Binding a BON domain protein with a nanobody

How does a binder grip a surface where small nonpolar patches lie among charged and polar side chains? That was the problem posed by this site on a BON domain-containing protein from Burkholderia. Its helices and adjoining loops offered alanine, valine and proline to cover, but also arginine, histidine, glutamine and asparagine, whose polar groups are costly to bury without a partner.

The target sequence was: MRRYQCFHRLVGAAVVMAALGVQMPSAHATSPAGSFHRVKLDPAARAANRRLAKAVSRALGHTPGIDATNVTVRARSGMVVLSGSVPDAAQIDRATAVARQVNGVTDVKNTLTVREAGQ

The starting nanobody was: QVQLVESGGGLVQAGGSLRLSCAASGSTSSILLMGWYRQAPGKQRDFLAVILSLGDTNYADSVKGRFTISRDNAKNTAYLQMNSLKVEDTAVYYCAAVLRGDPGTLYWGQGTQVTVSS

Co-folded model of the target and the binder:
Amino acid sequence: MRRYQCFHRLVGAAVVMAALGVQMPSAHATSPAGSFHRVKLDPAARAANRRLAKAVSRALGHTPGIDATNVTVRARSGMVVLSGSVPDAAQIDRATAVARQVNGVTDVKNTLTVREAGQ
Amino acid sequence: QVQLVESGGGLVQAGGSLRLSCAASGSTSSILLMGWYRQAPGKQRDFLAVILSLGDTNYADSVKGRFTISRDNAKNTAYLQMNSLKVEDTAVYYCAAVLRGDPGTLYWGQGTQVTVSS
């Protein structure tokens, strides 16, 4: 898999004709020193991230034995973060395993906690 | 892009056993999970058991201890072993699958009838 789009966003700080450049637009949204605009993903990348997060959420919702009502899924460029809580620790592992198998997921960061009552 | 075909249903006496099979064909390397559901006349379709492609299983409380789901990945087939059958287990039994590439879609088989007589 190649990462072509990243490199063409280039940059020549020296010549800021970058009137085209996003990071120097500077005139309108004067970027503070050294701060490139927070990486504004282009619309296609944002849409792809939303589709992946939705796909993972749907996979969790279609998996009996995962209570996903308090689970939040975020995705960026293939990395998925699972946040929130589930009723027991087995569901943490199950949710991670399901998420890893959805097409487009390259890594899963699991920050889920157990909301098991007492004990 | 997968087809699911259930088999093994039929008439059985209460206390008896049946084994259902669900053979998957098509894009089977993309199956994330397979599960079994049932629907009695006039009722909603109920979850029974699920098996993930890596082997993790889960069951509805109503069938724990009596039903066992298993899989043969080489044959792309899931099985439901049903023991100690009761008249209230009478229903159409459906296999379902979720694919990795479109996990928002549940694929369903045509169903197989199980009738438990007293």

Residues were numbered sequentially along each chain, not by an antibody scheme. Every structure and effect described here was computed, and none was checked at the bench. Each mutant was compared with the parent sequence, meaning the best design at that point.

Mutant 1. We began with P103Y in the binder's CDR3, where proline rested against Ala55 and Ala59 of a target helix. At first pass, the prediction was that it hurt binding badly. The mutant could not be placed reliably on the target, so its contacts were unknown. Tyrosine may have been too bulky, and the loop may also have needed proline's backbone constraint.

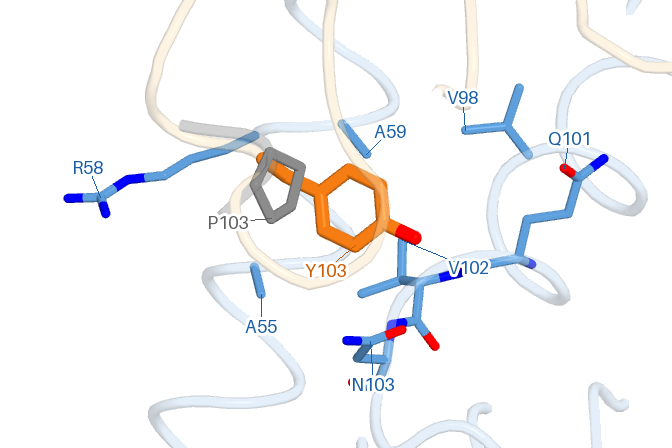
P103Y laid onto the earlier pose near target Ala55 and Ala59, with the old side chain gray, the new one orange and target residues blue. Dashes in these pictures mark polar contacts in a single prediction; a bond that most other predictions lack is treated as absent in the text.

Mutant 2. L52V shortened a CDR2 leucine that lay against the target's Val98. Toward this target, the mutation was computed to be unfavorable. Valine still met Val98, but its shorter, branched side chain probably covered that nonpolar patch less well.

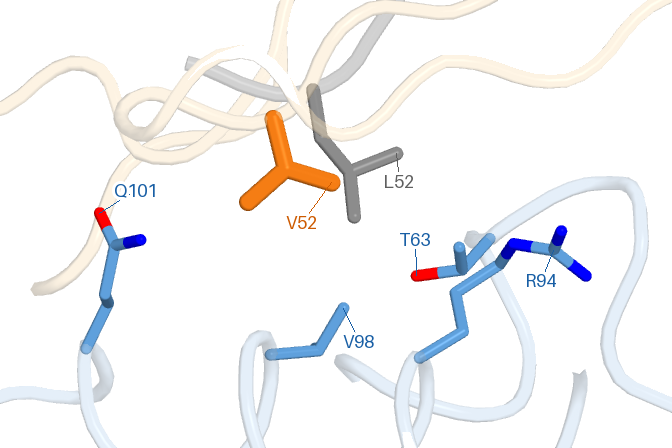
L52V with target Thr63, Arg94, Val98 and Gln101.

Mutant 3. L33K put a lysine in CDR1, where leucine leaned on the target's Thr63. With it, predicted affinity fell steeply. No dependable bound arrangement emerged. A plausible reason was the cost of bringing a charge into a spot suited to a hydrocarbon.

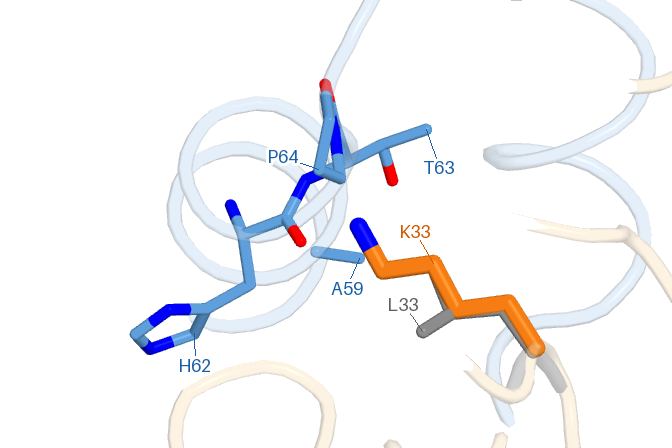
L33K laid onto the earlier pose near target Ala59, His62, Thr63 and Pro64.

Mutant 4. L33S exchanged the same leucine, beside target Thr63, for serine. In the model, this seemed to weaken binding greatly, and the placement was again uncertain. Since a small neutral residue also fared poorly, losing leucine's nonpolar bulk looked like the shared cause.

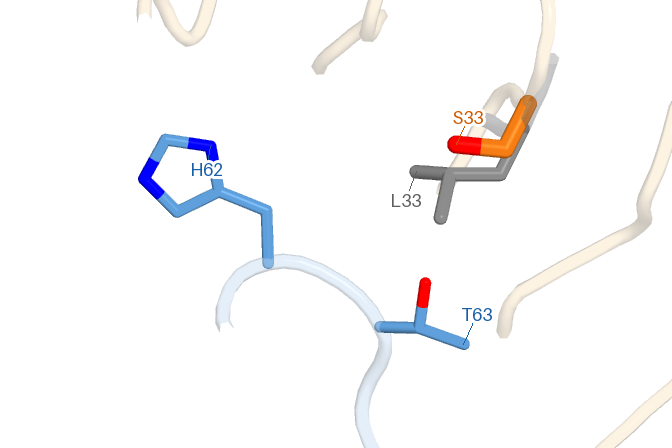
L33S with target His62 and Thr63.

Mutant 5. T57V replaced the hydroxyl of a CDR2 threonine with a methyl group; that threonine only grazed the target's Arg94. The predicted effect on binding was essentially nil, and the parent sequence stayed. Valine remained just as peripheral, suggesting that the hydroxyl had contributed little.

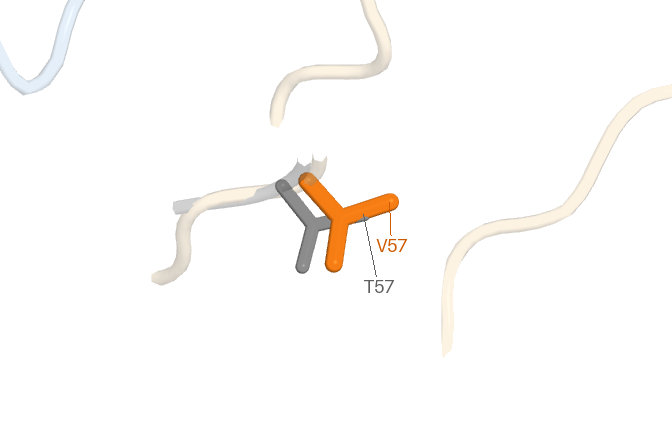
T57V, with no target residue near enough to be drawn.

Mutant 6. G101S added a side chain to a CDR3 glycine that brushed the target's Asn103. Predicted affinity rose, and this mutant became the parent sequence. Serine made similarly faint contact, so the contacts did not explain the gain. Perhaps it limited the loop's flexibility.

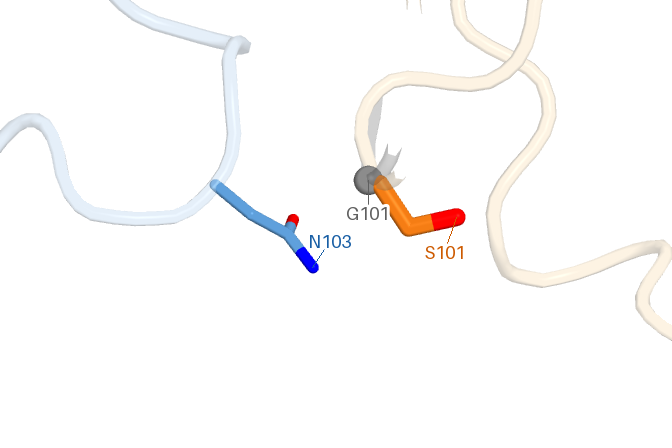
G101S with target Asn103.

Mutant 7. T57Q tried a longer, polar residue in place of the threonine at the fringe of target Arg94. It appeared neutral for modelled binding and was not kept. Glutamine hardly reached the arginine either, consistent with a position largely outside the interface.

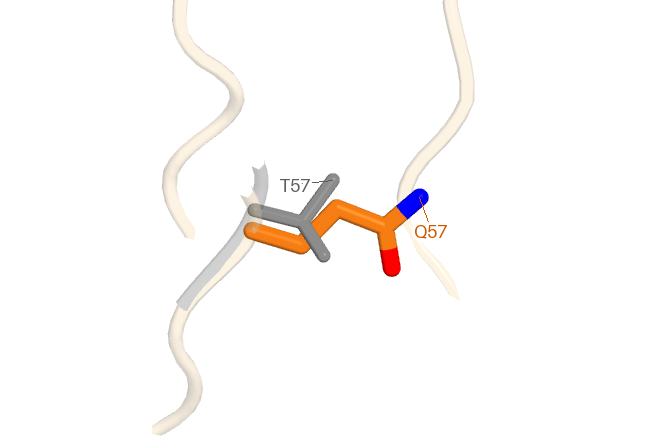
T57Q, with no target residue within drawing range.

Mutant 8. L106A trimmed a CDR3 leucine that had only glancing contact with the target's His62. The computed verdict was strongly unfavorable. Alanine kept a marginal contact, which left so large a loss unexplained. The leucine may have supported the binder's own loop, a role that its target contacts would not reveal.

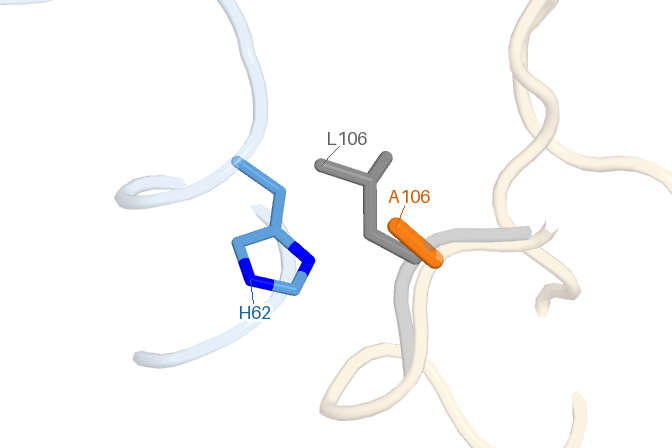
L106A with target His62.

Mutant 9. P103L changed the proline that lay against target Ala55 and Ala59 and, in this parent sequence, also made a backbone hydrogen bond to His62. Affinity was expected to drop sharply. The complex could not be modelled with confidence. Nonpolar character alone apparently could not stand in for proline's compact ring.

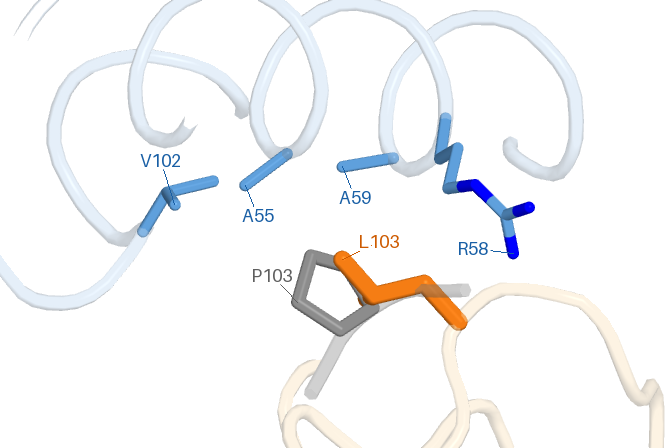
P103L with target Ala55, Arg58, Ala59 and Val102.

Mutant 10. L33F offered an aromatic ring in place of the leucine touching target Thr63. The calculation suggested that it hurt binding, though less than lysine or serine had. Phenylalanine spread across His62, Thr63 and Pro64. Nonpolar bulk thus seemed to preserve the complex, but the ring probably fitted less comfortably than leucine despite its wider contact.

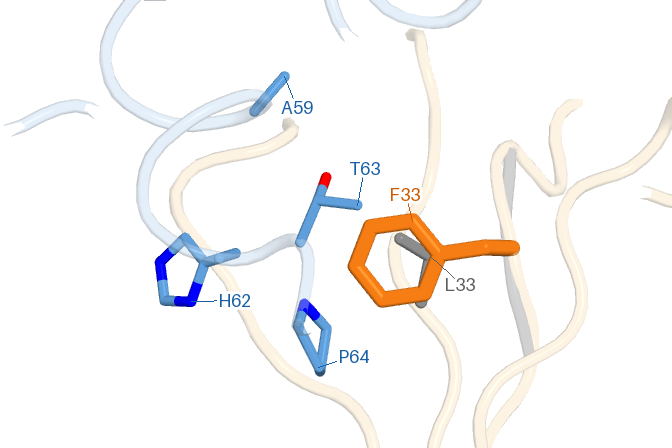
L33F with target Ala59, His62, Thr63 and Pro64.

Mutant 11. P103N put a modest polar side chain where proline met the target's Ala55, Ala59 and His62. This was predicted to be very unfavorable, and no trustworthy pose was found. Excess size was therefore unlikely to be the whole story at this position; proline's shape and backbone restraint offered a better explanation.

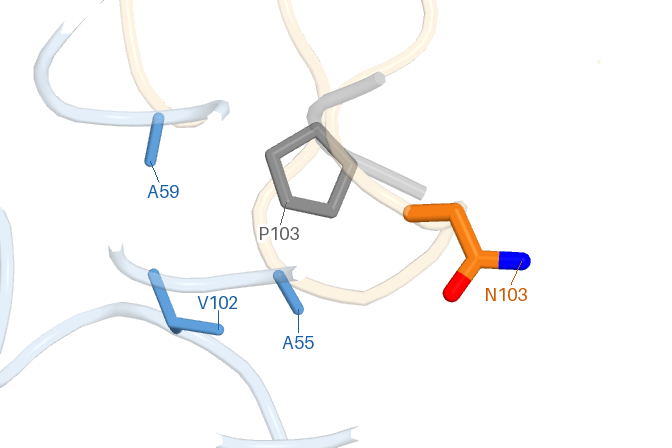
P103N laid onto the earlier pose near target Ala55, Ala59 and Val102.

Mutant 12. S53R replaced a CDR2 serine that hydrogen-bonded to the target's Gln101. Predicted affinity increased greatly, and the mutant, still carrying G101S, became the parent sequence. Arg53 bonded to Gln101 through its backbone. The binder's Leu54 gained a backbone hydrogen bond to the same glutamine, while Leu52 gained contact with target Ala97 and Gln101. The benefit therefore seemed to come from CDR2 settling differently against the helix, rather than from a new charge pair.

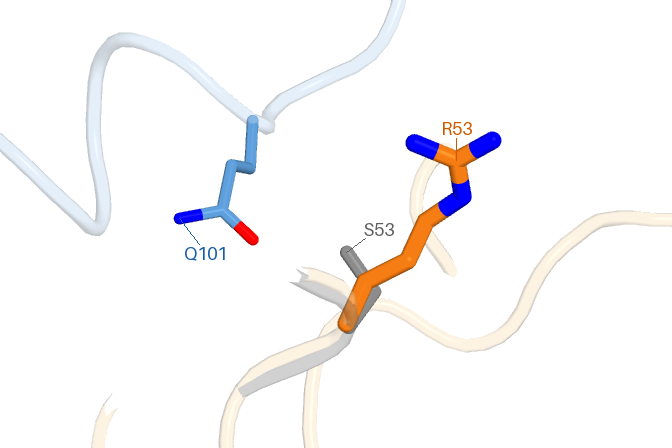
S53R with target Gln101, the old binder laid onto the new pose.

Mutant 13. P103W placed tryptophan where proline sat against target Ala55 and Ala59. Modelled binding suffered severely, and the mutant's position on the target was unresolved. As with the other replacements, losing the rigid ring was the likely problem, perhaps compounded here by crowding.

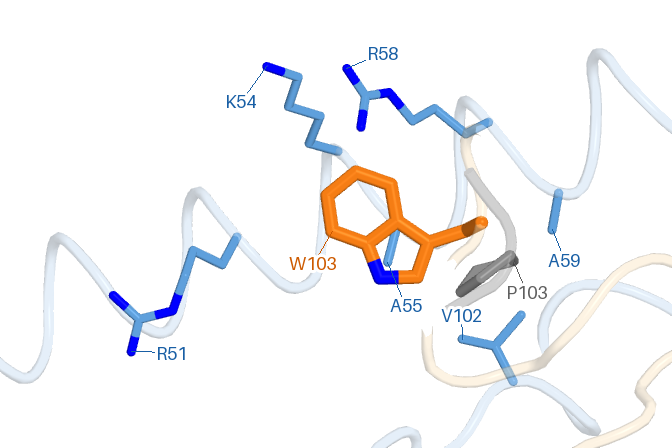
P103W laid onto the earlier pose near target Arg51, Lys54, Ala55, Arg58, Ala59 and Val102.

Mutant 14. R100L removed a CDR3 arginine that hydrogen-bonded to the backbone of target Gln101, lay against Asn103 and paired with it backbone to backbone. The computed effect was highly unfavorable. Leucine touched Val102 and Asn103, but the hydrogen bonds were gone. Nonpolar contact apparently could not replace that polar anchoring.

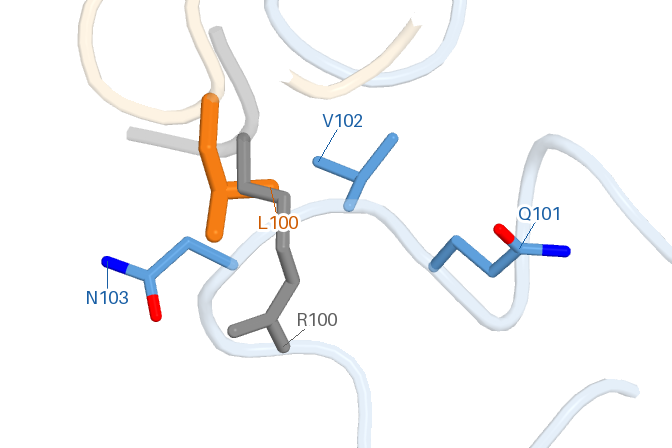
R100L with target Gln101, Val102 and Asn103.

Mutant 15. N58D introduced a negative charge at a CDR2 asparagine that lay alongside the target's Arg94 and hydrogen-bonded to it. Expected affinity decreased markedly. Aspartate kept the contact and formed a salt bridge with Arg94, and binder Arg100 came against target Gln101. However, the binder's Leu52 lost contact with Gln101, and its Asp56 lost a hydrogen bond to it. The salt bridge probably did not repay that disturbance.

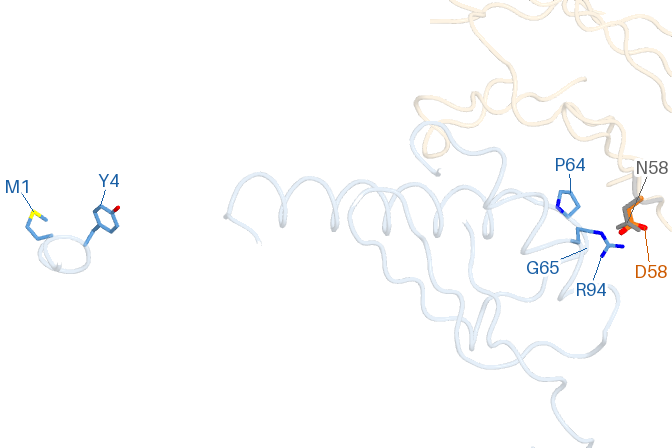
N58D with target Met1, Tyr4, Pro64, Gly65 and Arg94.

Mutant 16. N58Q lengthened that asparagine, the partner of target Arg94, by a methylene group. It seemed to hurt predicted binding, though less than aspartate had. Glutamine kept the hydrogen bond but no longer nestled against the arginine, and the same Leu52 and Asp56 interactions with target Gln101 disappeared. Asparagine seemed best able to engage Arg94 without unsettling the rest of CDR2.

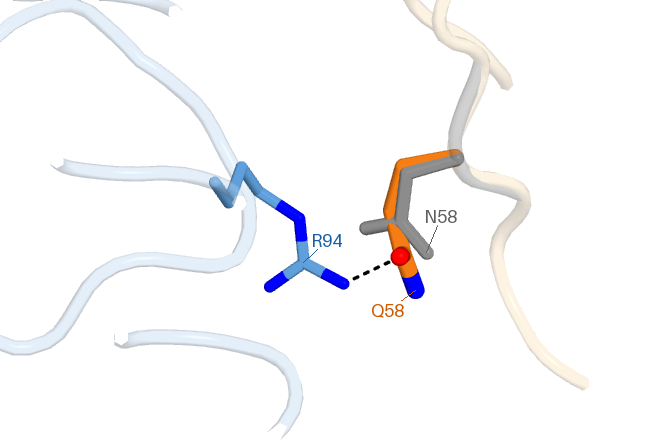
N58Q with target Arg94, the old binder laid onto the new pose.

The best design overall was G101S+S53R, predicted to bind far better than the starting nanobody, with a confidently modelled interface.

Its sequence was: QVQLVESGGGLVQAGGSLRLSCAASGSTSSILLMGWYRQAPGKQRDFLAVILRLGDTNYADSVKGRFTISRDNAKNTAYLQMNSLKVEDTAVYYCAAVLRSDPGTLYWGQGTQVTVSS

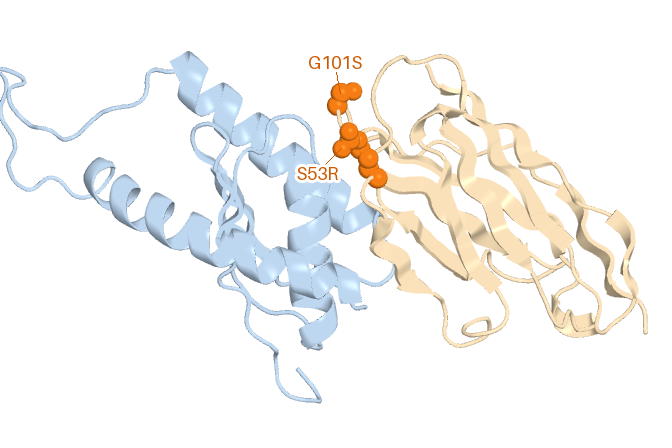
The final complex, with the target pale blue, the binder pale orange and the side chains changed by G101S+S53R as orange spheres.

So what did this target want? The predictions favored a binder gathered around the target's Gln101, with hydrogen bonds from Asp56, Arg100 and the backbones of Arg53 and Leu54. They favored medium-sized nonpolar side chains nearby: Leu52 against target Ala97 and Val98, and Leu33 against Thr63. The binder's Phe47 and Val50 covered target Pro64, though neither was varied. In CDR3, they favored Pro103 against the target's helical alanines, Leu106 beside His62, and serine over glycine at binder position 101. Neutral Asn58 was the preferred partner for target Arg94, while binder position 57 tolerated both alternatives tried.

The predictions argued against replacing Pro103, shrinking Leu52 or Leu106, making position 33 polar or aromatic, and trading Arg100's hydrogen bonds for nonpolar contact. They also argued against charging or lengthening Asn58, where even a new salt bridge came at the expense of the hold on the target's Gln101.